Side-chain swaps in a nanobody against a freshwater metagenome protein

The target was an unannotated protein from a freshwater metagenome, possibly a single domain of it: MENVEVRFFAAARAATKIEQITVDSATLLEILATCIATYPELERVIPQCSFLIDGTVNHDSSLVIKGGSQVDVLPKFAGG

The starting binder was a nanobody (VHH), numbered here sequentially along its chain: QVQLQESGGGLVQAGGSLRLSCAASGNISSFNIMGWYRQAPGKERELVAGISTSGRTIYADSVKGRFTISRDNAKNTVYLQMNSLKPEDTAVYYCAVFTLSSGENITADFYWGQGTQVTVSS

Computed backbone of the complex, before any changes:
Amino acid sequence: MENVEVRFFAAARAATKIEQITVDSATLLEILATCIATYPELERVIPQCSFLIDGTVNHDSSLVIKGGSQVDVLPKFAGG
Amino acid sequence: QVQLQESGGGLVQAGGSLRLSCAASGNISSFNIMGWYRQAPGKERELVAGISTSGRTIYADSVKGRFTISRDNAKNTVYLQMNSLKPEDTAVYYCAVFTLSSGENITADFYWGQGTQVTVSS
């Protein structure tokens, strides 16, 4: 089983009310779709976020995120 | 603008089946997620199932093995086949679609249907 850990910070954590979830390996776009479907409150937060893949900022939403990787959802602005 | 039309709700005995459908109209981006949410009296709205344009699915644990989501991309229509229904499945079921753009910033927009009542009697 190849799972990706998604961690939510600041306003993203406030929107989901959870620190992290586990999702199947997929493109970043599909992983975010899973997160937003599960927590619709993320709709207003996601446009303000950067996404770190194993600590490195990722600009390519079509990149497949391998199992064992960690995605950090970090709002660019504090608070929420 | 996106508009959603749900159908297929109703009253059914426990153990029975229903099929929900929801047609989306309007300008919808090429990547989107359609899904079903439900809200029982006194409870928060929760995800039931979702499906992306690529066919990737999400199910709530409480419905896995009993419900099947599918979509027809050409018609922008999502379906929820609900089998082995239980009284706890009683709720208003809302169709939703959200679009997810993959430009410089990722943006999401949600659109919600008006809801359809599903009632499962014991």

The site was largely helical. Target L29, L32, A33, I36, A37 and I46, with F51 from a strand, offered a hydrophobic surface, accompanied by acidic E30 and E43. The binder's CDR1 lay against target L29, E30 and A33, CDR2 hydrogen-bonded to E30, and CDR3 reached across to E43 and F51. All structures and outcomes here are model predictions, untested by experiment.

1. The S102→M + T107→L candidate's predicted affinity stayed near that of the starting design, which remained the current lead. Serine had only grazed target S61, whereas methionine reached L28, L29, L32, F51 and S61. Leucine, however, gave up threonine's contact with target P47, and binder N105 lost its hydrogen bond to target K76. Gains and losses may have cancelled.

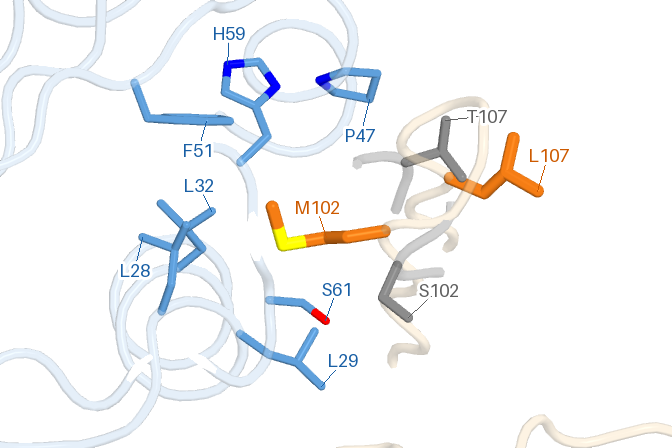
S102→M + T107→L near target L29, L32, P47 and F51, with old side chains gray, new ones orange and target residues blue. These views use one predicted model apiece and draw its polar contacts as dashes; some don't hold up in repeat predictions, and the text doesn't count them.

2. On assessment, R56→L + I106→L underperformed the current lead in predicted binding. In CDR2, leucine still touched target D24 but lacked arginine's hydrogen bond to its backbone and contact with E30. In CDR3, L106 kept target F51 but left L32 and I46. Removing a positive charge beside acidic residues may have hurt, though neither swap was isolated.

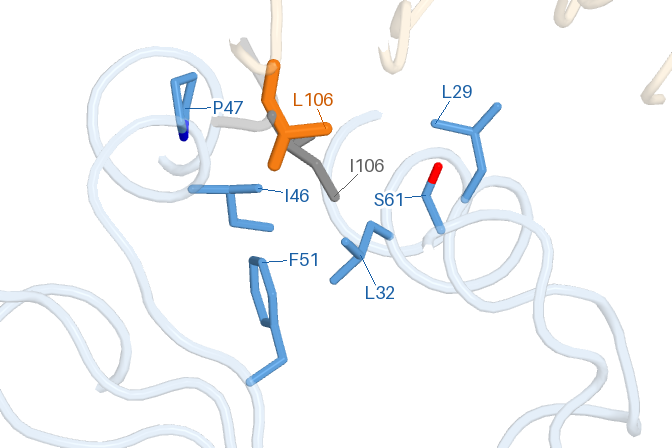
I106→L near target L32, I46 and F51.

3. The short version for R56→T + A108→W was a prediction of much worse binding. No reliable complex emerged. Threonine lacked arginine's reach toward target D24 and E30, and tryptophan may have been too bulky for alanine's place against target E43.

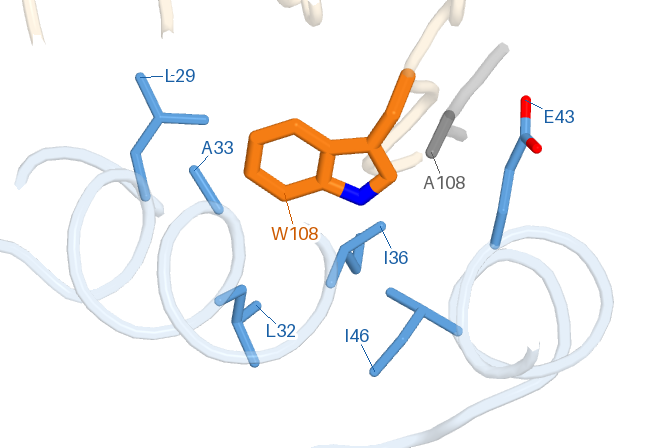
A108→W near target I36, E43 and I46.

4. With F110→Y engineered in, the binder was predicted to be a far looser partner. Phenylalanine had rested on target I36, P40 and E43, with its backbone hydrogen-bonded to E43. Tyrosine lost that bond and the P40 contact, and binder S52 let go of target E30. The added hydroxyl apparently fitted this niche poorly.

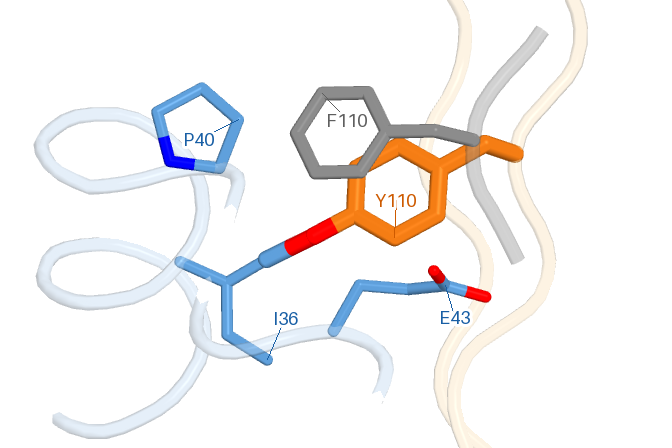
F110→Y near target I36, P40 and E43.

5. The A108→P candidate's computed affinity was essentially maintained, and the swap was not kept. Proline extended alanine's contact with target E43 to I36, I46 and P47, while the bond from binder S52 to target E30 disappeared. A compact ring evidently fitted, without net benefit.

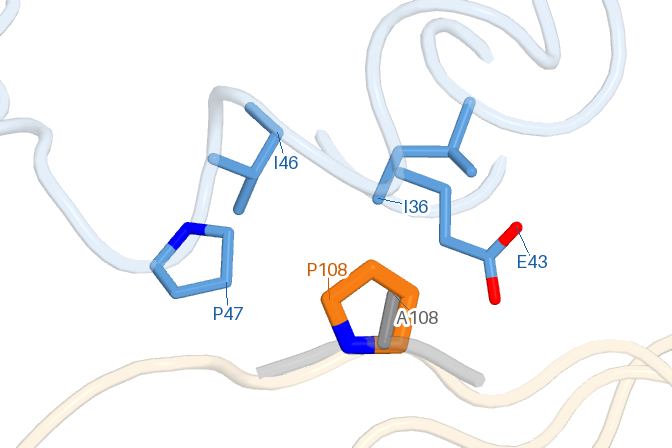
A108→P near target I36, E43, I46 and P47.

6. When assessed, S102→T performed like the current lead in the model and was left behind. Serine had brushed target S61, and threonine merely brushed L29 as well. An extra methyl group at this edge of the interface seemed to matter little.

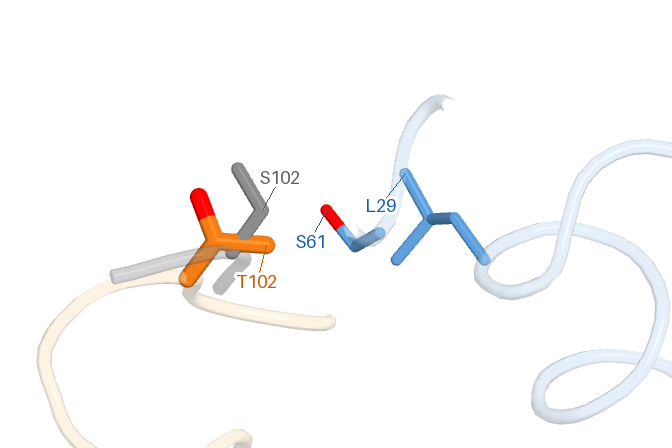
S102→T near target L29 and S61.

7. In short, F98→N + I106→A meant little predicted change, so the lead stood. Phenylalanine had covered target A33, I36 and A37; asparagine kept A37 and hydrogen-bonded to the A33 backbone. Alanine abandoned target L32, I46 and F51. The new bond, and fresh contacts from binder I33 to target T34 and A37, may have compensated for the lost hydrophobic bulk.

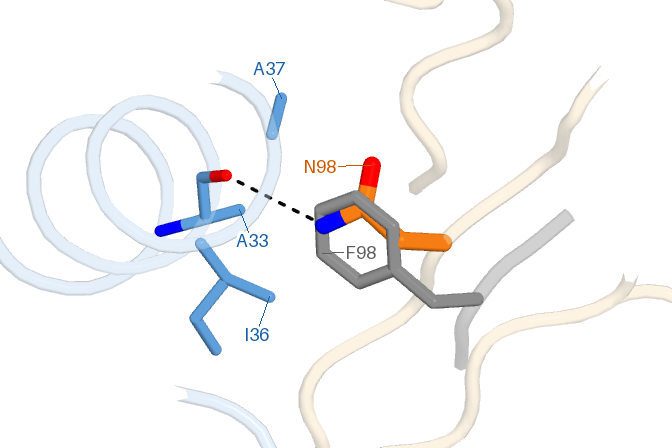
F98→N near target A33, I36 and A37.

8. Given S102→T + I106→V, the target was expected to find a practically unchanged partner, and neither swap was retained. Threonine settled against target S61. Valine, branched like isoleucine but one carbon smaller, preserved the contacts with target L32, I46 and F51, consistent with the neutral result.

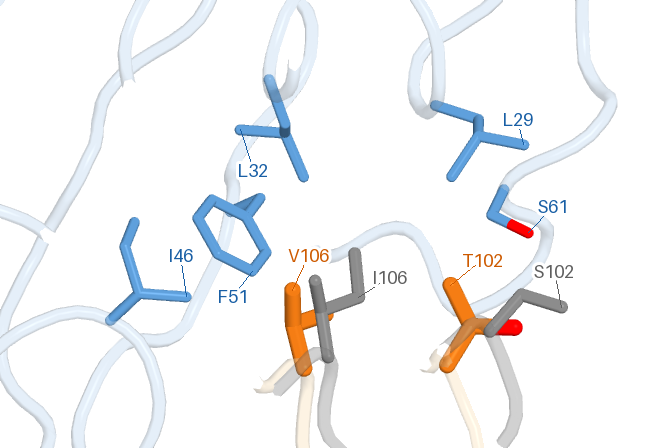
I106→V + S102→T near target L32, I46, F51 and S61.

9. The I33→D + D109→S candidate's predicted affinity fell sharply. The model could not place it with confidence. Serine removed a negative charge near target E43, ordinarily a help, but aspartate introduced one where CDR1 met target A33. A charge against that nonpolar spot was a plausible cause, though binder D109 may also have had a structural role.

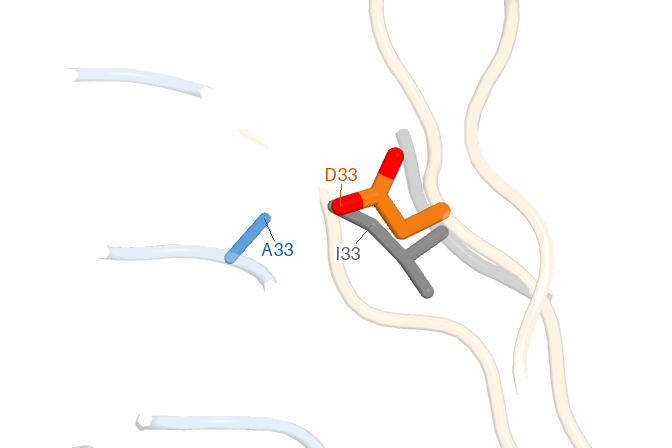
I33→D near target A33, with the variant laid onto the earlier design's pose.

10. Evaluation put I58→L level with the current lead in predicted binding, and it was not adopted. Both isomers lay against target T34, suggesting that this CDR2 position was indifferent to where the side chain branched.

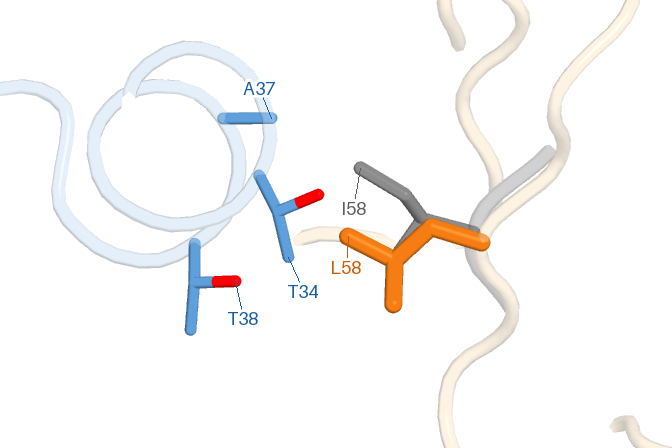
I58→L near target T34, A37 and T38.

11. The short version for D109→N + F110→H was much weaker expected binding. No dependable binding arrangement was found. Asparagine neutralized the charge beside target E43, while histidine offered a smaller, more polar ring to target I36 and P40. The tyrosine result made position 110 a suspect, without clearing 109.

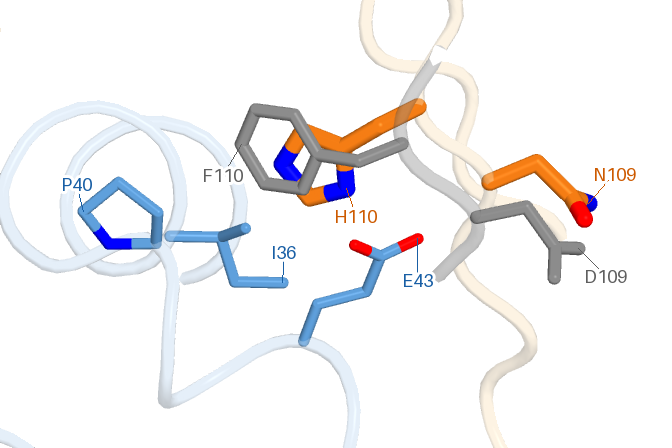
F110→H + D109→N near target I36, P40 and E43.

12. Built with L100→P + D109→Q, the binder became a much looser partner in the model. Proline retained leucine's contacts with target L29 and A33, and glutamine scarcely reached E43. Elsewhere, binder F98 left target A37, and binder I106 shifted from target I46 toward L28 and S61. Proline's backbone constraint or the loss of aspartate may have reshaped CDR3.

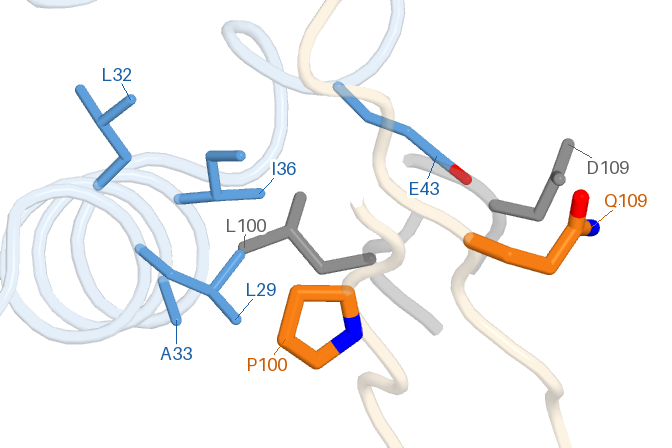
L100→P + D109→Q near target L29, A33 and E43.

13. The L100→E + F110→L candidate's computed affinity decreased steeply. Its placement on the target was uncertain. Glutamate put a charge where leucine had met target L29 and A33, and the second swap removed the aromatic ring from target I36 and P40. Either could have undermined the hydrophobic interface.

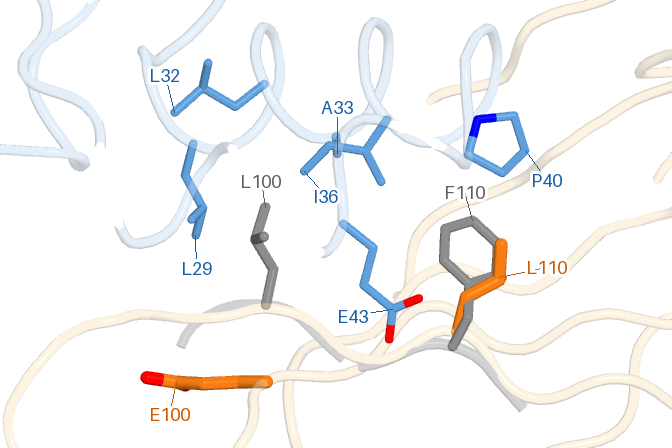
F110→L + L100→E near target L29, A33, I36 and P40, with the variant laid onto the earlier design's pose.

14. On assessment, I33→V outperformed the current lead in predicted binding and replaced it. Isoleucine had pressed on target A33, whereas valine made only glancing contact. The contacts did not explain the gain, although a smaller nonpolar side chain may have let CDR1 sit more comfortably.

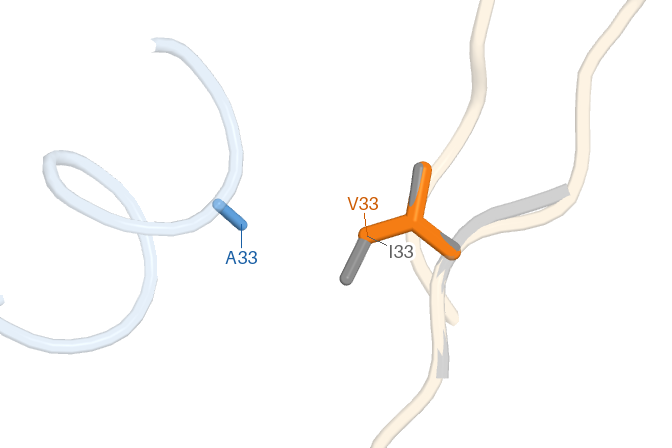
I33→V near target A33.

15. In brief, F98→T + S102→N, added to the V33 lead, gave far worse predicted binding. Threonine kept target I36 but lost A33 and A37, while asparagine hydrogen-bonded to target S61. Binder R56 gained a salt bridge to target E30, but binder S52 lost its bond there. Unlike N98 earlier, T98 made no backbone hydrogen bond to offset its lost packing, one possible reason for the drop.

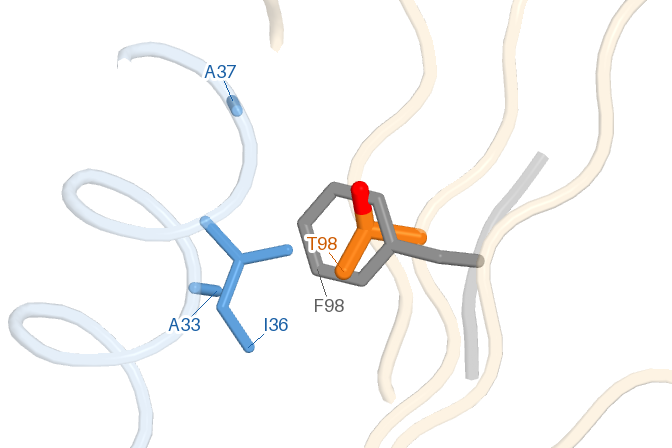
F98→T near target A33, I36 and A37.

16. With R56→K + F98→L engineered in, the target was predicted to find a tighter partner, and this candidate became the current lead. Lysine kept the positive charge and the contact with target E30, left A26, and moved the backbone hydrogen bond from D24 to S25. Leucine covered target A33, I36 and A37 as phenylalanine had. Both preserved the local chemistry with less bulk, but neither could be credited alone.

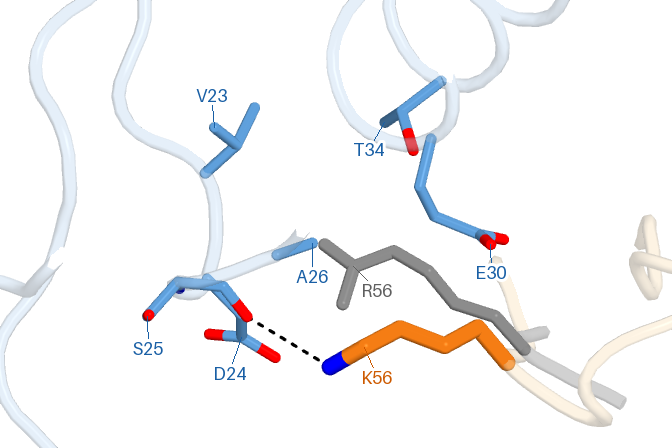
R56→K near target D24, S25, A26 and E30.

The best design overall carried I33→V + R56→K + F98→L, with a confidently modelled interface and far better predicted binding than the start: QVQLQESGGGLVQAGGSLRLSCAASGNISSFNVMGWYRQAPGKERELVAGISTSGKTIYADSVKGRFTISRDNAKNTVYLQMNSLKPEDTAVYYCAVLTLSSGENITADFYWGQGTQVTVSS

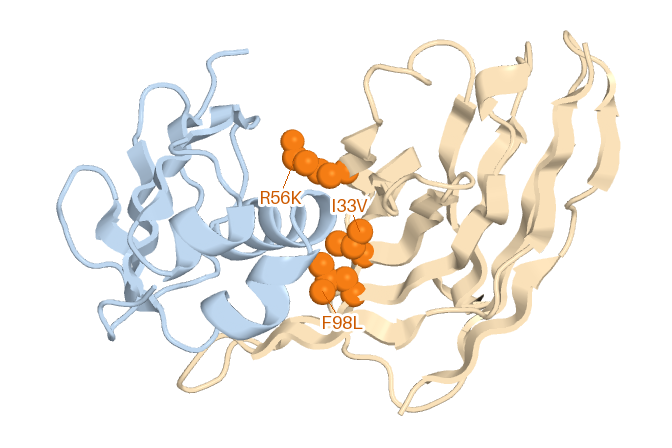
The whole final complex, target pale blue and binder pale orange, with side chains that differ from the start as orange spheres.

The predictions favored nonpolar cover for target L29, A33, I36 and A37, supplied by binder F31, L98 and L100, with a small valine at binder position 33. They favored phenylalanine at 110 against target I36, P40 and E43, since every candidate replacing it fared much worse. Around target E30, the preferred arrangement was hydrogen bonding from binder S52 and S54 with a long, positive side chain at 56. Binder Y37 and N105 added bonds to the target's A37 backbone and K76, respectively.

Binder positions 58, 102, 106 and 108 tolerated modest changes, but extra contacts did not guarantee a predicted gain. The results argued against acids at 33 or 100, proline at 100, threonine at 98 and tryptophan at 108, although each appeared only in a pair. They also gave no support to removing binder D109: despite its like charge beside target E43, every pair that replaced it was predicted to bind far worse.